# Heavy- and light-chain mutations in a modelled antibody Fv against Atlauavirus glutaredoxin

Target, glutaredoxin from Atlauavirus: MYTLYSKLNCSHCKAIENVFDLKNIPYTKKTLGLDFTKVEFMEQFGRTTFPRVVSNEGVVLGGASETVKILKEQGIL

Starting antibody Fv, heavy chain (VH) and light chain (VL): VH: EVQLVQSGAELKKPGESLKISCKASGYSSDKALNVWVRQMPGEGLEWMGSILQRFDVDRYSLSFEGRVTFSVDKSTTTAYLQWSSLKVSDSAIYYCARQAYDSDDVPTVDPWGQGTLVTVSS VL: DIVMTQSPSSLSASVGDRVTITCRASQSIGDKLNWYQQKPGKAPKVLIYAASKLQSGIPSRFSGSGSGSHFTLTISSLQPEDFATYYCQEFSLSSDHTFGQGTKVEIK

All structures and rankings described here were computed, and no binding was measured in the laboratory. Residues are numbered sequentially along each chain.

## Heavy-chain CDR2 and CDR3

The first mutant combined two heavy-chain mutations, p.Arg54Gly in CDR2 and p.Tyr101Asp in CDR3. It ranked far lower than the starting design, which remained the reference. In the reference, heavy-chain Arg54 formed a hydrogen bond to the target's His12 and also touched its Ala15, while heavy-chain Tyr101 lay against the target's Lys14 and Asn18. The mutant's modelled placement was too uncertain for new contacts to be read. Exchanging two large side chains at once for a bare glycine and a small, charged aspartate may have contributed, but the pair was not separated, so neither mutation can be blamed alone.

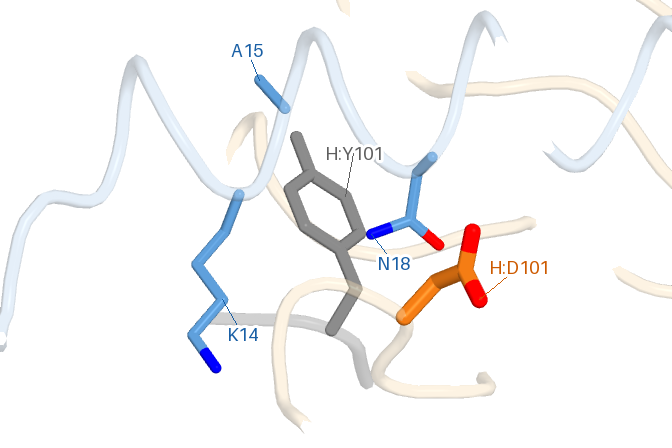
Heavy-chain p.Tyr101Asp, with the mutant laid onto the earlier design's pose, the old side chain in gray, the new one in orange, and target residues Lys14, Ala15 and Asn18 in blue. Dashes in these pictures mark polar contacts in a single prediction; the discussion ignores those that don't recur across predictions.

The next mutant carried heavy-chain p.Arg59Trp, in CDR2. It was predicted to bind far worse, and the reference did not change. Arg59 had rested on the target's Leu22 and used its side chain to hydrogen-bond to that residue's backbone. With Trp59 the model again gave no dependable placement. A likely reason is that tryptophan is a rigid aromatic without arginine's charge or flexibility, and so a poor substitute in this role.

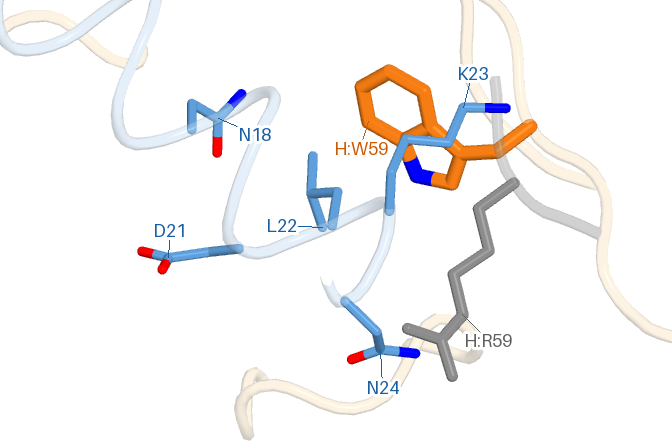
Heavy-chain p.Arg59Trp, shown with target residues Asn18, Asp21, Leu22, Lys23 and Asn24.

## Heavy-chain CDR2 and light-chain CDR3

Heavy-chain p.Leu52Ile was then paired with light-chain p.Ser94Arg, in CDR3. This mutant ranked higher and became the new reference. Heavy-chain Leu52 had touched only the target's Asn18, whereas Ile52 also reached its Val19 and Leu22. Light-chain Ser94 had made only marginal contact with the target's Asn24. Arg94 lay against Asp21 and Asn24, formed a salt bridge with Asp21 and hydrogen-bonded to the backbone of Ile25. Elsewhere, heavy-chain Lys31 gained contact with Ala15, while Arg54 lost its hydrogen bond to His12 and Phe55 its contact with Ser65. The opposite charges of Arg94 and Asp21 offer a plausible reason for the gain, although the two mutations were made together and the credit cannot be divided.

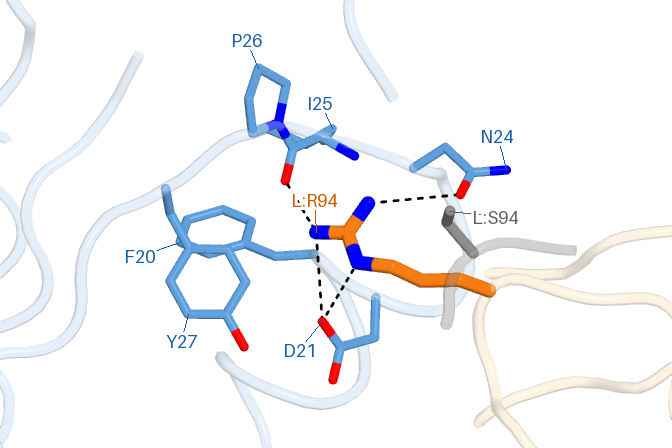
Light-chain p.Ser94Arg, shown with target residues Phe20, Asp21, Asn24, Ile25, Pro26 and Tyr27.

Heavy-chain position 59 was mutated again, this time as p.Arg59Tyr. The mutant was predicted to bind far worse, so the reference was kept. Tyr59 still touched the target's Leu22 but no longer hydrogen-bonded to its backbone. Heavy-chain Lys31 moved from Ala15 to Lys14 and formed a backbone hydrogen bond to Asn18, which heavy-chain Leu33 now touched as well. These gains did not compensate. As with tryptophan, the loss of arginine's charged, flexible side chain is the likeliest explanation.

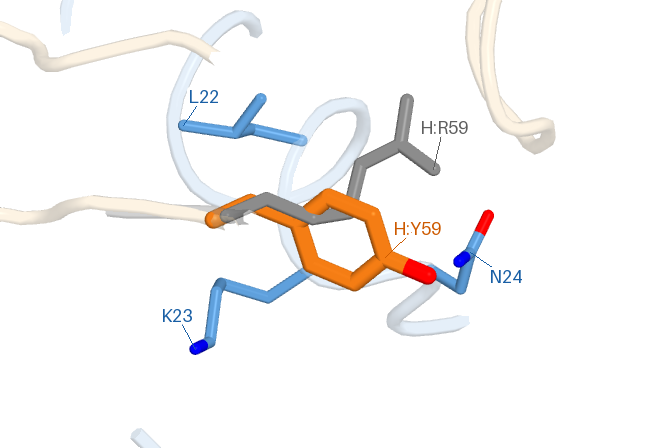
Heavy-chain p.Arg59Tyr, shown with target residues Leu22, Lys23 and Asn24.

Two heavy-chain CDR2 mutations followed together, p.Ser50Ile and p.Phe55Tyr. The mutant ranked lower than the reference, which stood. Ser50 had only grazed the target's Leu22, and Ile50 made firm contact with it, but heavy-chain Leu33 lost its own contact with the same residue. Tyr55 kept Phe55's contacts with Ala15, Val19, Ala64 and Val68, along with the backbone hydrogen bond to Lys72, and added Ser65. One nonpolar contact with Leu22 may simply have replaced another, but the pairing leaves the separate effects unknown.

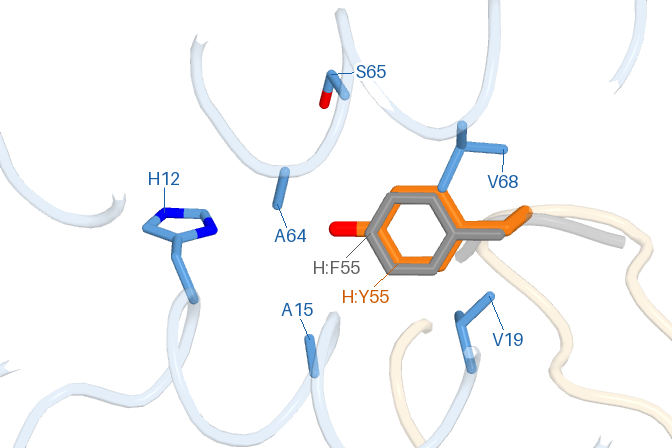
Heavy-chain p.Phe55Tyr, shown with target residues His12, Ala15, Val19, Ala64, Ser65 and Val68.

Heavy-chain position 50 was next tested alone, as p.Ser50Pro. This too was predicted to bind worse, and the reference was retained. Pro50 gained contact with the target's Leu22, and heavy-chain Arg54 recovered its hydrogen bond to His12. In exchange, heavy-chain Leu33 again lost Leu22, and heavy-chain Val57 lost Val19. A side chain bulkier than serine probably crowded out neighbouring contacts here.

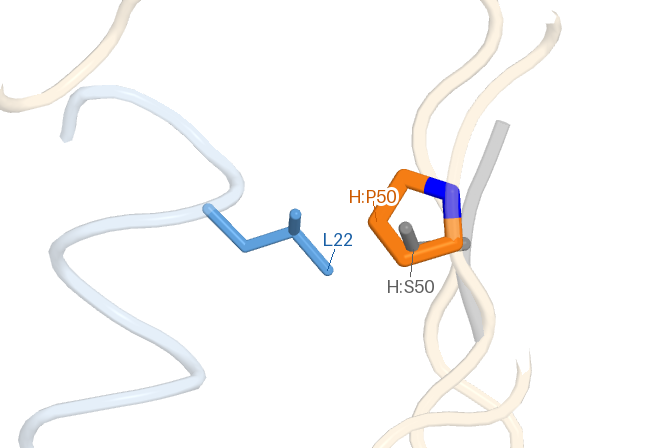
Heavy-chain p.Ser50Pro, shown with target residue Leu22.

In the light chain, p.Arg94Asn replaced the arginine present in the reference. The mutant ranked lower, and Arg94 stayed. Asn94 formed hydrogen bonds to the target's Asn24 through both its backbone and its side chain, but the salt bridge with Asp21 and the hydrogen bond to the backbone of Ile25 disappeared. Light-chain Leu93 also lost its contact with Asp21, and heavy-chain Val57 lost Val19. Asparagine is shorter than arginine and uncharged, so it could not replace the ionic pairing with Asp21, which probably explains at least part of the decline.

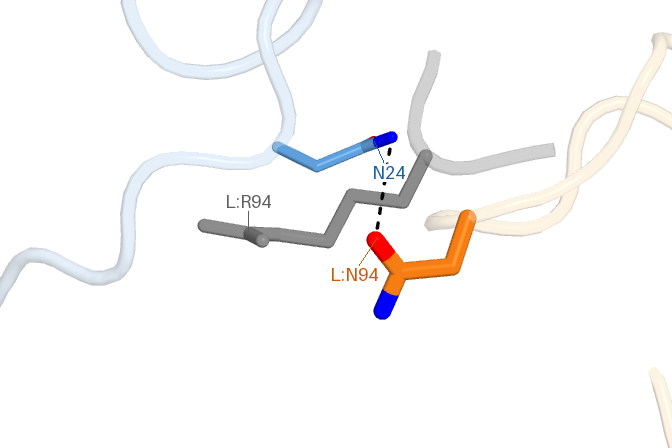
Light-chain p.Arg94Asn, with the old binder laid onto the new pose, shown with target residue Asn24.

The mutation p.Ile52Tyr returned to heavy-chain CDR2. It was predicted to bind worse than the reference, which was left unaltered. Tyr52 held on to the target's Asn18 and Val19 and added Ala15, but it gave up Leu22. Heavy-chain Val57 picked up Leu22, yet Arg59 lost its hydrogen bond to that residue's backbone, Lys31 lost Ala15 and Phe55 lost Ala64. The larger, more polar tyrosine seems to have fitted this mainly nonpolar spot less well than compact isoleucine.

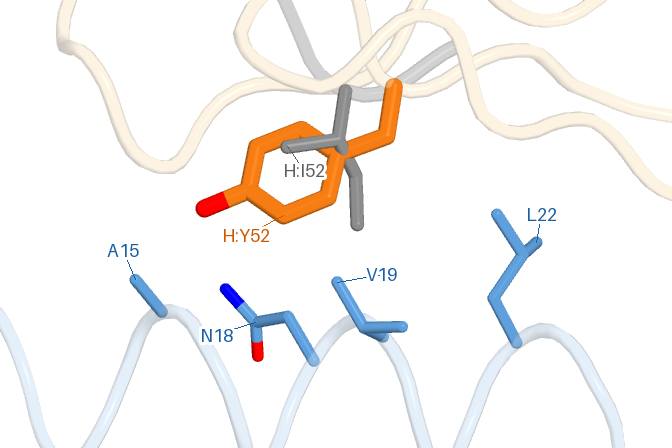
Heavy-chain p.Ile52Tyr, shown with target residues Ala15, Asn18, Val19 and Leu22.

## Heavy-chain CDR3 and its neighbours

A triple mutant joined heavy-chain p.Ser103Pro and p.Asp104Glu to light-chain p.Arg94Lys. It ranked lower, and none of the three mutations was carried forward. Ser103 and Asp104 had made only marginal contact with the target's Asn9 and Lys14. Pro103 made no steady contact, while Glu104 reached Leu8. Light-chain Lys94 did little more than graze Asn24 and lost Arg94's salt bridge with Asp21, and heavy-chain Val57 lost Val19. Losing all contact between position 94 and Asp21 may have contributed, but the three effects cannot be separated.

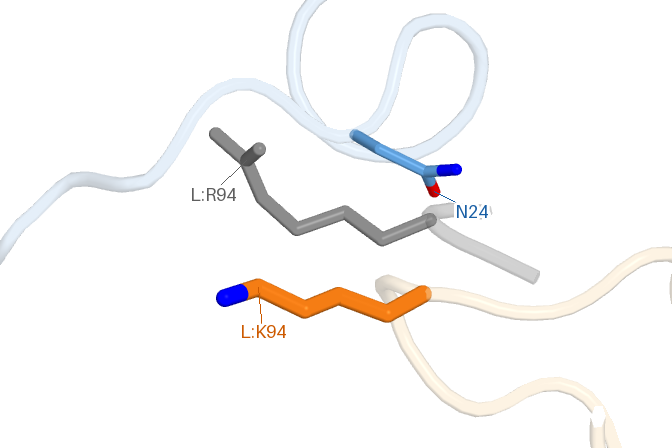
Light-chain p.Arg94Lys from the triple mutant, with the old binder laid onto the new pose, shown with target residue Asn24.

Heavy-chain p.Tyr101Asn was tested by itself. It ranked about level with the reference and was not adopted. Tyr101 had touched the target's Lys14 and Asn18. Asn101 lost Lys14 but formed a hydrogen bond to Asn18 while still touching it. The new polar interaction may have offset the loss of the larger aromatic side chain.

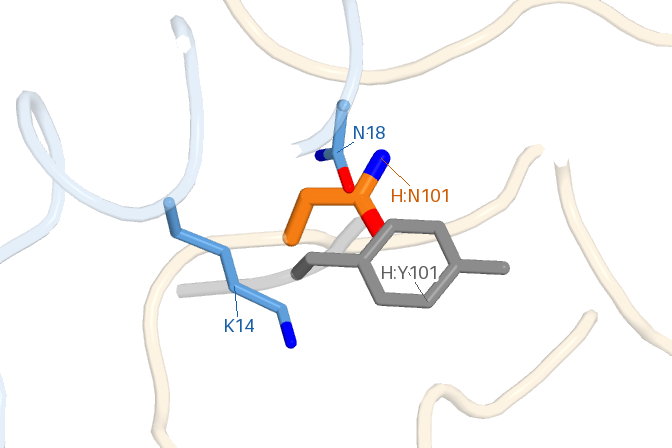
Heavy-chain p.Tyr101Asn, shown with target residues Lys14 and Asn18.

Heavy-chain p.Phe55Trp was combined with light-chain p.Leu93Val. The double mutant was predicted to bind worse, leaving the reference in place. Trp55 preserved the contacts of Phe55, including the backbone hydrogen bond to the target's Lys72, and gained both contact with and a hydrogen bond to Ser65. Light-chain Val93, by contrast, lost Asn18 and only skimmed Asp21, and heavy-chain Val57 lost Val19. Valine's smaller size may account for the weaker light-chain contact, though the effect of Trp55 was not isolated.

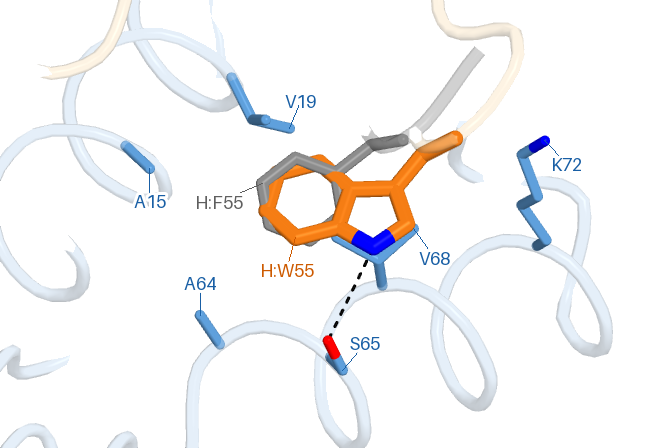
Heavy-chain p.Phe55Trp, shown with target residues Ala15, Val19, Ala64, Ser65, Val68 and Lys72.

Position 101 of the heavy chain was revisited with p.Tyr101Leu. This mutant ranked higher and became the new reference. Leu101 gave up the target's Lys14 but kept Asn18, and its backbone gained a hydrogen bond to that residue. Heavy-chain Arg54 regained its hydrogen bond to His12, whereas Lys31 lost Ala15 and Phe55 lost Ala64. Leucine is smaller than tyrosine and wholly nonpolar, which may have let the loop settle more favourably against Asn18.

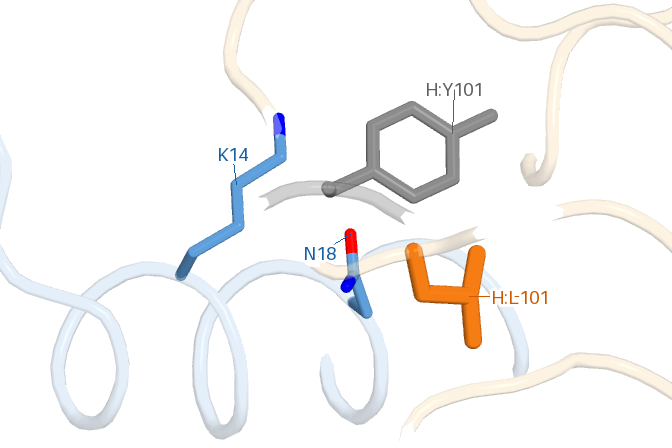
Heavy-chain p.Tyr101Leu, shown with target residues Lys14 and Asn18.

Heavy-chain p.Asp104Gly was then joined with light-chain p.Arg94Lys. The mutant was predicted to bind about as well as the reference, which was kept. Both Asp104 and Gly104 made only marginal contact with the target's Lys14. Light-chain Lys94 still touched Asp21 but lost the salt bridge, the hydrogen bonds to Asn24 and the one to the backbone of Ile25. Lysine's retained positive charge near Asp21 may have limited the cost, although a compensating effect of Gly104 cannot be excluded.

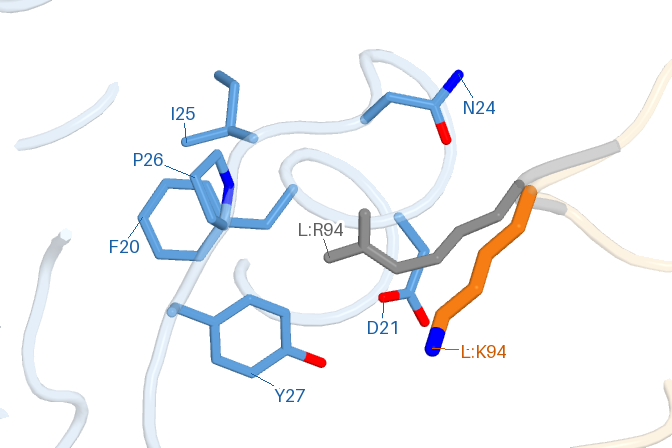
Light-chain p.Arg94Lys from the double mutant, shown with target residues Phe20, Asp21, Asn24, Ile25, Pro26 and Tyr27.

Three heavy-chain mutations came next, p.Arg54Glu in CDR2 with p.Val106Pro and p.Asp110Phe in CDR3. The triple mutant ranked higher and replaced the reference. Its contacts do not explain why. Glu54 lost Arg54's hydrogen bond to the target's His12 and only brushed Ala15, while positions 106 and 110 made no steady contact with the target before or after mutation. Proline restricts the backbone, so an indirect effect on the shape of CDR3 is possible, but no single mutation can be credited.

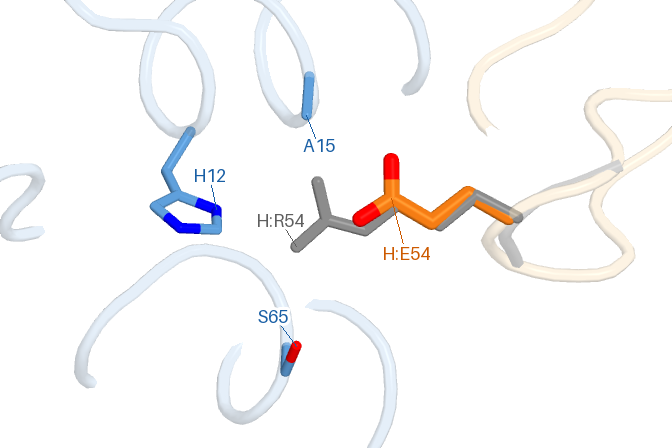
Heavy-chain p.Arg54Glu, shown with target residues His12, Ala15 and Ser65.

## Heavy-chain CDR1

Heavy-chain p.Asn34Ile was introduced into CDR1. It ranked about the same as the reference and was not carried forward. Neither Asn34 nor Ile34 made steady contact with the target, which is consistent with the small effect. Heavy-chain Val57 did lose its contact with Val19, without a clear change in rank.

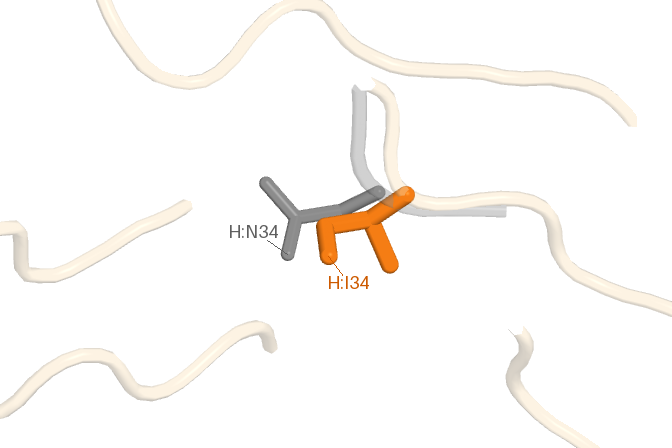
Heavy-chain p.Asn34Ile, with no target residue close enough to be drawn.

## The final design

The best design overall was the triple mutant carrying Glu54, Pro106 and Phe110. It also retained heavy-chain Ile52 and Leu101 and light-chain Arg94 from the earlier steps. It was predicted to bind far better than the starting design, with a confidently modelled interface.

Final antibody Fv, heavy chain and light chain: VH: EVQLVQSGAELKKPGESLKISCKASGYSSDKALNVWVRQMPGEGLEWMGSIIQEFDVDRYSLSFEGRVTFSVDKSTTTAYLQWSSLKVSDSAIYYCARQALDSDDPPTVFPWGQGTLVTVSS VL: DIVMTQSPSSLSASVGDRVTITCRASQSIGDKLNWYQQKPGKAPKVLIYAASKLQSGIPSRFSGSGSGSHFTLTISSLQPEDFATYYCQEFSLRSDHTFGQGTKVEIK

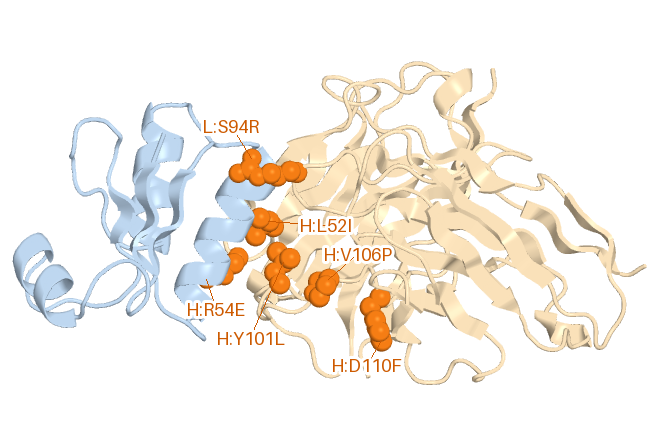
The whole final complex, with the target in pale blue, the binder in pale orange, and the side chains that differ from the starting design as orange spheres.

## What this target wants from a binder

The predictions favoured a largely nonpolar heavy-chain surface against the target's Ala15, Asn18, Val19 and Leu22, supported at its edge by positive charge from the light chain. At heavy-chain position 52, compact isoleucine was preferred to tyrosine. Phenylalanine at 55 covered Ala15, Val19 and Val68. Tyrosine and tryptophan kept those contacts but appeared only in lower-ranked double mutants, so their own effects remain open. Position 50 was best left as small serine, since proline alone ranked lower, as did isoleucine in combination.

Heavy-chain Arg59 was the clearest residue to preserve. It touched Leu22 and hydrogen-bonded to its backbone, and both aromatic replacements ranked far lower. At position 101, leucine was favoured beside Asn18. Asparagine performed about as well as tyrosine, and aspartate was seen only in a failed pair.

In the light chain, a long, positively charged side chain at 94 suited the target's acidic Asp21. Arginine was preferred to asparagine, while lysine gave mixed results in combinations. Leucine at 93 supported the same area, and its shortening to valine was tested only alongside another mutation.

Heavy-chain position 54 was more permissive. Its hydrogen bond to His12 was dispensable in the best design, although the benefit of Glu54, Pro106 and Phe110 belongs to the set. Overall, the predictions advise against aromatic replacements at 59, added bulk at 50 and loss of positive charge at light-chain 94. They also show that extra contacts alone did not ensure a higher rank.